# Tuning a minibinder against a Chitinophaga DUF1493 protein

The target is a DUF1493 family protein from Chitinophaga, or possibly one domain of it. The site combines a helical surface, where aromatic and aliphatic side chains mix with charged ones, and a neighbouring loop. The binder is a 92-residue miniprotein with three helices.

Target sequence: MQVKAPIFQVFIWFNMKEEIFIDLLAFVYKQSRAFDIPITMETSIEGDLGITGDDGEDFIIQFSNRYSIDISNFYFTKYFHPEPSISSMPSEIKILTVGQLMKAIEAQRLDDNVING

Starting binder: QEEEEEFDEEEEEERAKRDFRKAREEFREIMEEESGGGPAINPEEVLKQIYESMAAFFEWLADREDDEETKKMLRTILRFYMALNRAEAAEQ

Folding the sequences together gives this model.
Amino acid sequence: MQVKAPIFQVFIWFNMKEEIFIDLLAFVYKQSRAFDIPITMETSIEGDLGITGDDGEDFIIQFSNRYSIDISNFYFTKYFHPEPSISSMPSEIKILTVGQLMKAIEAQRLDDNVING
Amino acid sequence: QEEEEEFDEEEEEERAKRDFRKAREEFREIMEEESGGGPAINPEEVLKQIYESMAAFFEWLADREDDEETKKMLRTILRFYMALNRAEAAEQ
């Protein structure tokens, strides 16, 4: 339903996104301890925050538990390098960003369609 | 007879102040929960981080909006967070 004061509704809508982002920042701080960099919608979990391998799996599991996200169709090896000692592994590792995690919170599901859609 | 649909910069500033206060309170609560069983977090450094992160967030939102009034509102909030970041850095 559209309201007669659209700027007021737009403000409420963005206030909701602000609340989600603030909470996600706290989660990311807890998991990464990256208090010395600003976190943006384009911040990558592995590339910028250094979360990879088993830590990447733990990160996604904790994310799912915190926000009740369905991760049944999330393929960890597409988004996280499996081990630090493996060199020249596929350049097909896809970037997972904070912005895409926000999309997953809104969709209550994390999969390729949410990430790329 | 004028309608109350007109954009008012004073009203937008008050809304930005309310958003700032709300965000600060939420982070304070999160930091209290986190420090209850772990090492202390420096609140001043986290505040600077929050302000930078919030400014970047509103910039990202503004860049994706087509409506100029909405872009202006989001950029006003962005500038407010940038001013807070600078004020926090200057106090240290």

Every structure and binding effect here is computed, not measured. Each mutant is built on the best design so far, the current lead, and changes always refer to binder positions.

## 1. F58W and I77Q

Problem: Following F58W and I77Q, how does predicted binding compare with the starting design?

Solution: It improves, and both changes carry forward. On binder helix 2, Phe58 packs against target Glu18. The larger Trp58 also reaches target Phe14 and Asn15, and can hydrogen-bond to Glu18 through its ring NH. On helix 3, Gln77 meets target Phe11, where Ile77 has no steady contact. Either change could be responsible.

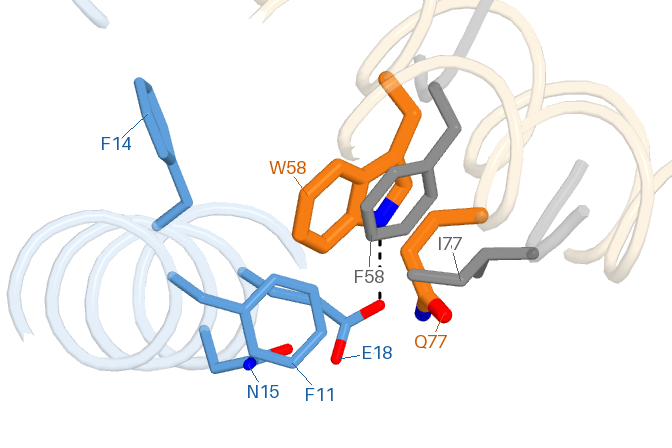
F58W and I77Q beside target Phe11, Phe14, Asn15 and Glu18, with old side chains gray, new ones orange and target residues blue. Each close-up shows one of several predicted models, with close polar atoms joined by dashes; some don't hold up in repeat predictions, and the text doesn't count them.

## 2. E34I

Problem: Does E34I hurt predicted binding?

Solution: No, it helps, and it joins the current lead. On binder helix 1, Glu34 forms a salt bridge with target Arg33. Ile34 gives that up but packs against both Arg33 and target Phe35. Covering an aromatic ring is probably worth more here than the charge pair.

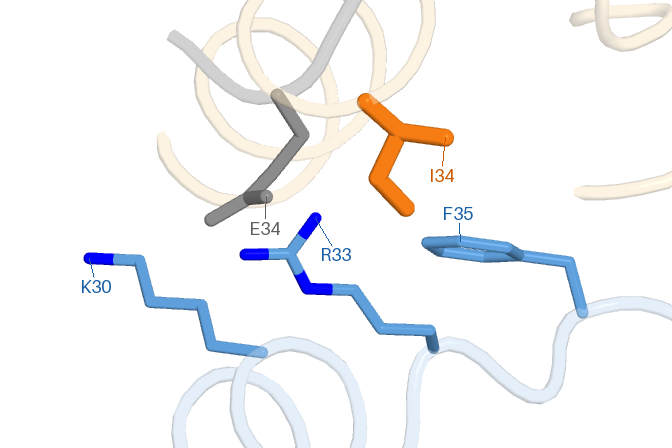
E34I with target Lys30, Arg33 and Phe35.

## 3. I30L and Q49W

Problem: Is it true that I30L and Q49W leave modelled binding unaffected?

Solution: No, it drops sharply, and no reliable bound arrangement emerges. Binder Ile30 normally rests on target Ala26, Tyr29, Lys30 and Phe35. Binder Gln49 hydrogen-bonds to the backbone of target Phe35 and lies against Ile37 and Pro38. Tryptophan may crowd that loop, or leucine's different branching may spoil the helix 1 fit.

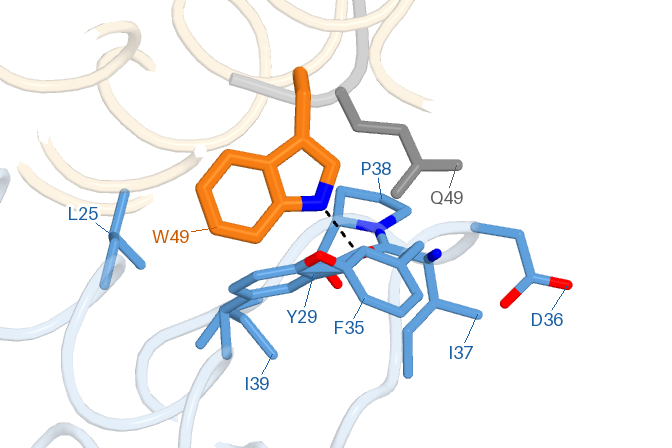
Q49W with target Tyr29 and the loop from Phe35 to Ile39.

## 4. F57Y

Problem: Is the predicted interaction reinforced by F57Y?

Solution: No, it is badly undermined. On binder helix 2, Phe57 sits among target Lys17, Glu18, Phe21 and Met41. Tyr57 keeps much the same neighbours, trading Glu18 for Met102, so contacts alone don't explain the loss. The added hydroxyl may be costly to bury in this largely nonpolar pocket.

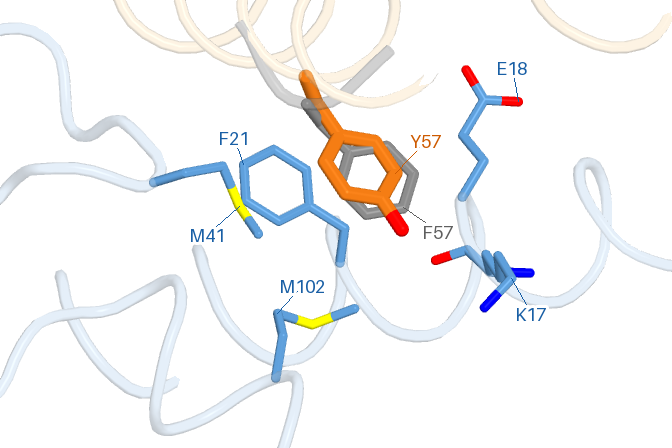
F57Y with target Lys17, Glu18, Phe21, Met41 and Met102.

## 5. A56S and R64T

Problem: Only mutants with better predicted binding make the budget. Does A56S with R64T qualify?

Solution: It doesn't; modelled binding goes down. Like Ala56, binder Ser56 touches target Thr40, and it adds a hydrogen bond to the Met41 backbone. But the short Thr64 loses Arg64's salt bridge with target Glu106, and binder Trp60 leaves target Met102. Those losses plausibly outweigh the new bond.

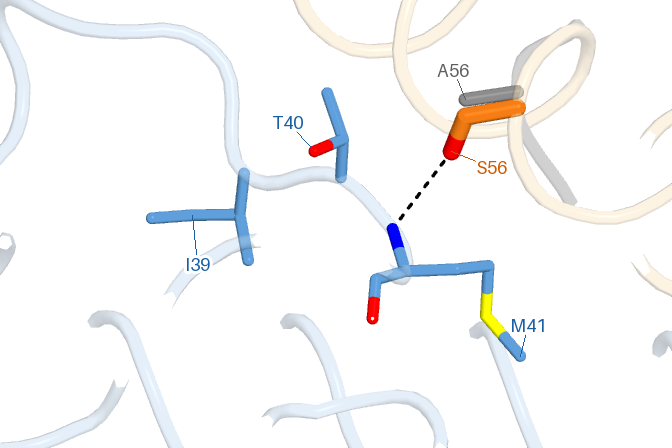
A56S with target Ile39, Thr40 and Met41.

## 6. I34A

Problem: Following I34A, how does the binder compare with the current lead?

Solution: It is predicted to bind worse. Ala34 still touches target Phe35, and a backbone hydrogen bond to target Arg33 replaces the packing there. A methyl group covers less surface than isoleucine, which suggests this position rewards nonpolar bulk.

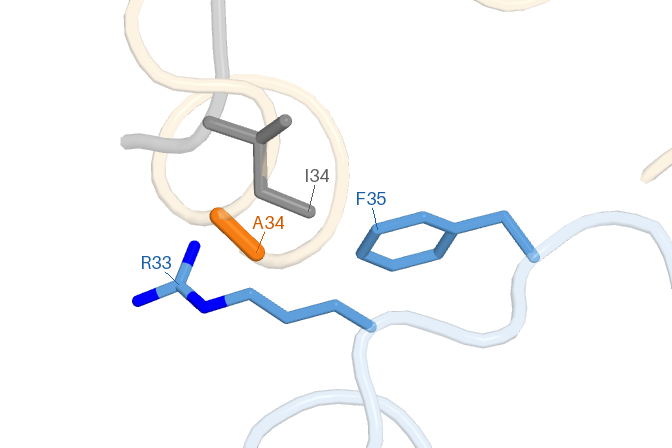
I34A with target Arg33 and Phe35.

## 7. E26R and F57N

Problem: Do E26R and F57N hurt computed binding?

Solution: Yes, severely, and the model cannot place the binder with confidence. Arg26 removes a like-charge pairing between binder Glu26 and target Asp23, which should be welcome. Asn57, however, offers a small polar group in place of the ring that packs against target Phe21 and Met41. Given F57Y, it is the likelier culprit.

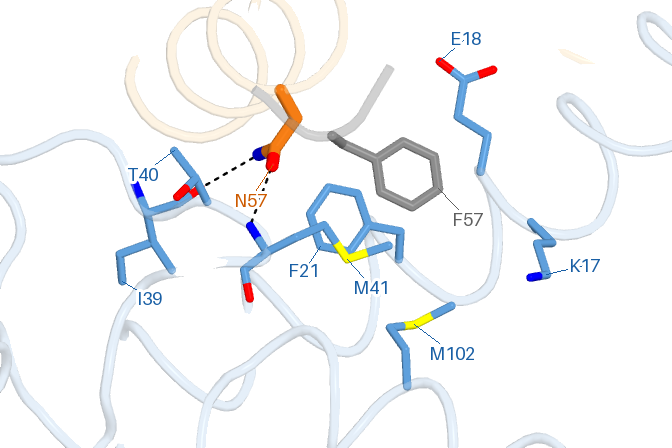
F57N with target Lys17, Phe21, Met41 and Met102.

## 8. S53N

Problem: Is it true that S53N leaves predicted binding unaffected?

Solution: No, it falls steeply, leaving no convincing complex. On binder helix 2, Ser53 tucks against target Phe21 and Leu25 while hydrogen-bonding to the Ile39 backbone. Asparagine can also form hydrogen bonds, but is probably too large for this spot.

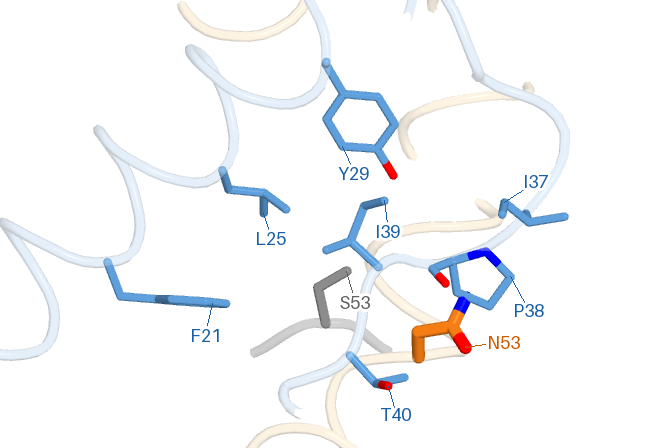
S53N laid onto the earlier design's pose, with target Phe21, Leu25 and Ile39.

## 9. E12R

Problem: Is the modelled interaction reinforced by E12R?

Solution: No, it stays about the same, so the current lead stands. Glu12, in the binder's N-terminal loop, touches target Phe11, while Arg12 finds no lasting partner. That contact seems to contribute little.

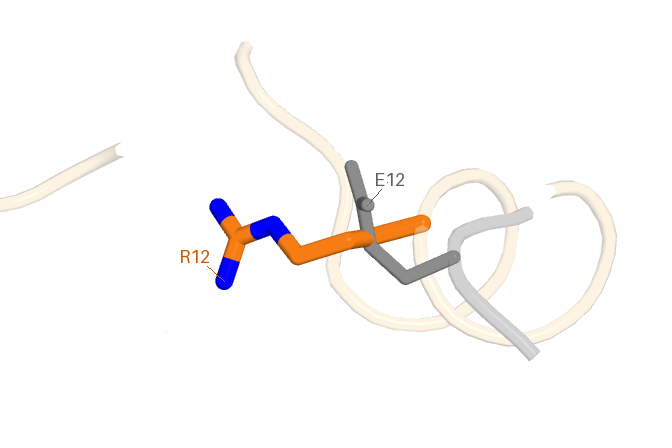
E12R, with the old binder laid onto the new pose and no target residue close enough to draw.

## 10. M54T

Problem: If the budget covers only predicted improvements, does M54T qualify?

Solution: It doesn't; computed binding plunges. From binder helix 2, Met54 spans target Glu18, Phe21 and Ile22. Thr54 reaches only Glu18, probably leaving the hydrophobic patch poorly filled. Threonine is also a weaker helix former.

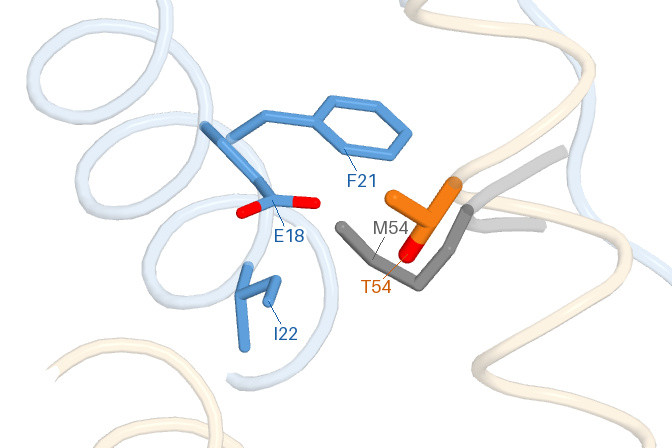
M54T with target Glu18, Phe21 and Ile22.

## 11. E12L and W58M

Problem: Following E12L and W58M, how does predicted binding compare with the current lead?

Solution: It is worse. Leu12 touches target Phe11 just as Glu12 does. Met58 keeps target Phe14 but loses Asn15 and Glu18, including the hydrogen bond. Binder Gln49 also slips off target Ile37 and Pro38. The cost can't be assigned to either change alone.

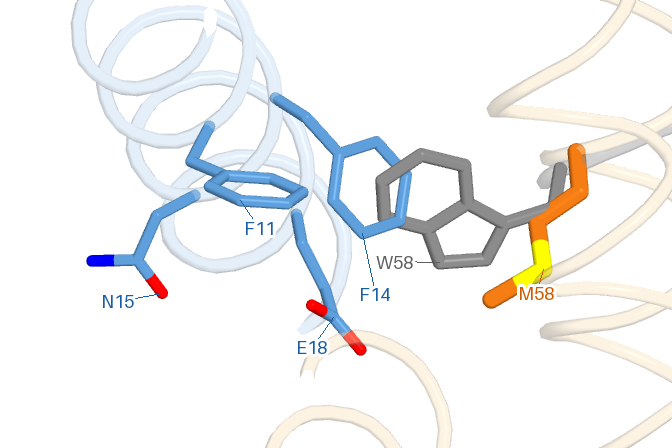
W58M with target Phe11, Phe14, Asn15 and Glu18.

## 12. R15G and W58V

Problem: Do R15G and W58V hurt modelled binding?

Solution: No, they help, and both enter the current lead. In the binder's loop, Gly15 only grazes target Phe11, which Arg15 packs against. Val58, like Met58, keeps only target Phe14, so tryptophan's hydrogen bond appears dispensable. Binder Leu61 and Leu74 now reach target Trp13, and Gln77 meets Phe14. The smaller residues may together let the helices settle closer.

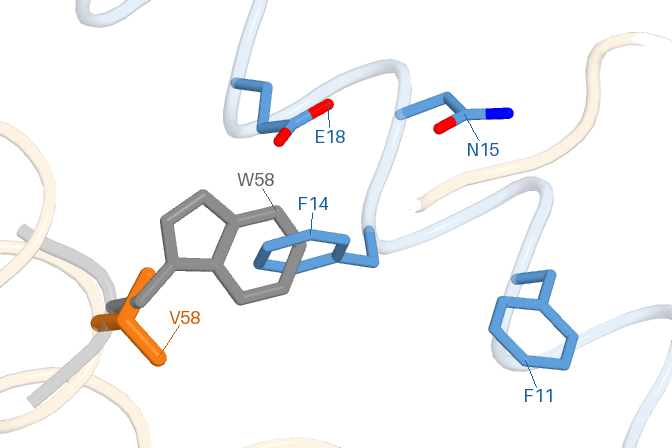
W58V with target Phe11, Phe14, Asn15 and Glu18.

## 13. F20L and F57M

Problem: Is it true that F20L and F57M leave computed binding unaffected?

Solution: No, it drops heavily, with no dependable docking. Binder Phe20 only brushes target Glu18, whereas Phe57 nestles among target Lys17, Phe21, Met41 and Met102. Methionine is nonpolar but lacks the flat, rigid ring this pocket seems to prefer. Leu20 could also contribute by disturbing the binder's own packing.

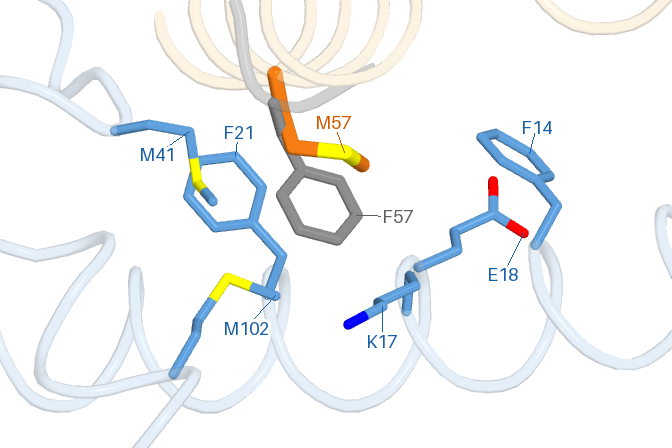
F57M with target Lys17, Phe21, Met41 and Met102.

## 14. E2L and R18I

Problem: Is the predicted interaction reinforced by E2L and R18I?

Solution: No, it is essentially unchanged, and neither is kept. Binder position 2 has no steady target contact either way. Ile18 exchanges Arg18's contact with target Asn15 for target Glu18 and Glu19, acidic neighbours that presumably offer a hydrocarbon side chain little.

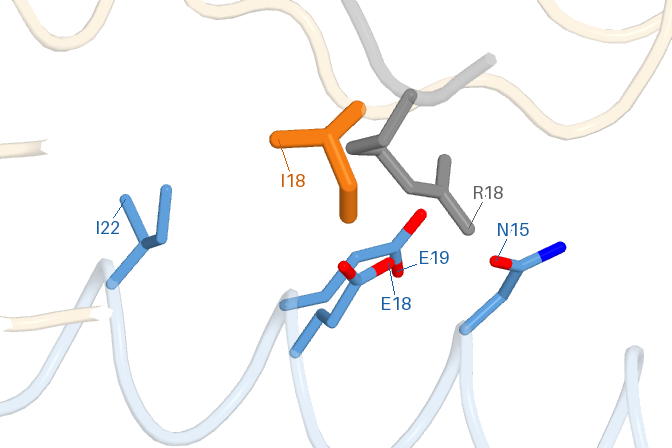
R18I with target Asn15, Glu18, Glu19 and Ile22.

## 15. R18Y and F27A

Problem: Does R18Y with F27A earn a place in a budget reserved for predicted gains?

Solution: It doesn't; modelled binding declines. Tyr18 loses the contact with target Asn15. On binder helix 1, Ala27 loses Phe27's packing against target Leu25, Ala26 and Tyr29. The binder shifts, and its Trp60 leaves target Gly99 and Met102. Since position 18 tolerates isoleucine, the missing ring at 27 is the stronger suspect.

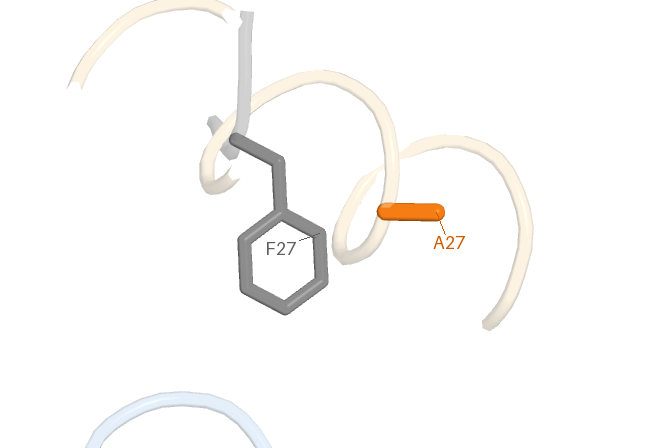
F27A, with the old binder laid onto the new pose and no target residue close enough to draw.

## 16. G15L and Q77T

Problem: Following G15L and Q77T, how does the binder compare with the current lead?

Solution: It is predicted to bind far worse. Leu15 loses glycine's faint contact with target Phe11, while Thr77 touches target Val10 and Phe11 as well as Phe14. But the binder moves, its Gln49 losing the hydrogen bond to the target Phe35 backbone and its Ser53 leaving target Leu25. The local gain may come at the expense of the wider fit.

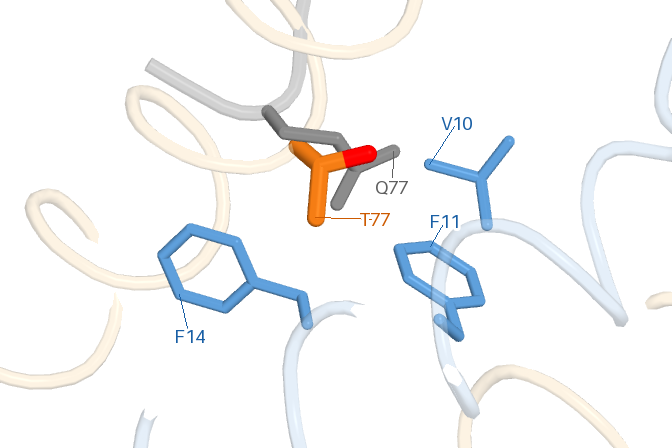
Q77T with target Val10, Phe11 and Phe14, the old binder laid onto the new pose.

## 17. E26K and V46L

Problem: Do E26K and V46L hurt predicted binding?

Solution: No, they help greatly, and both are kept. Binder position 26 stays marginal, skimming target Ala26 as glutamate and Ile22 as lysine, though a positive charge may suit nearby target Asp23. On helix 2, Leu46 reaches target Tyr29, where the shorter Val46 has no steady contact. Binder Ile30 gains target Ile22, and Ile34 gains Ala26 and Tyr29. Fuller hydrophobic packing is a plausible cause, but neither change is tested alone.

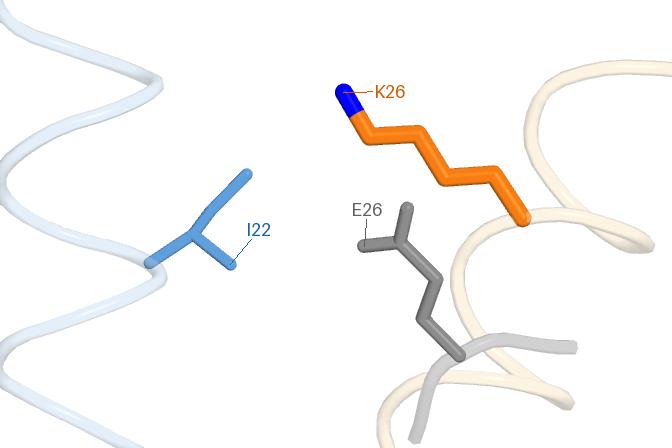
E26K with target Ile22, the old binder laid onto the new pose.

## What this target wants

Mutant 17 is the best overall. It carries R15G, E26K, E34I, V46L, F58V and I77Q, has a confidently modelled interface, and is predicted to bind far better than the start.

Final binder: QEEEEEFDEEEEEEGAKRDFRKAREKFREIMEEISGGGPAINPEELLKQIYESMAAFVEWLADREDDEETKKMLRTQLRFYMALNRAEAAEQ

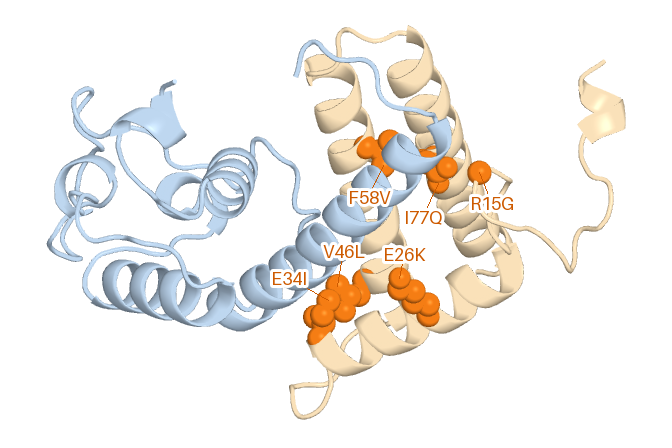
The final complex, with the target pale blue, the binder pale orange and side chains that differ from the start as orange spheres.

The predictions favor a closely fitted binder helix 2: phenylalanine at 57 in the pocket by target Phe21 and Met41, a long nonpolar residue at 54 over Phe21 and Ile22, and a small serine at 53 bonding to the Ile39 backbone.

Around that core, they favor hydrophobic bulk at binder positions 27, 34 and 46, covering target Ile22, Tyr29 and Phe35. Paired changes also tentatively support keeping binder Gln49 against the target loop and Arg64 opposite target Glu106. Binder Val58, Leu61, Met73, Leu74 and Gln77 surround target Phe14, while positions 2, 12 and 18 appear to offer little.

The models argue against replacing the phenylalanine at binder position 57, enlarging 53, or trimming 34 or 54. They also caution against adding a local contact or hydrogen bond at the expense of the overall fit.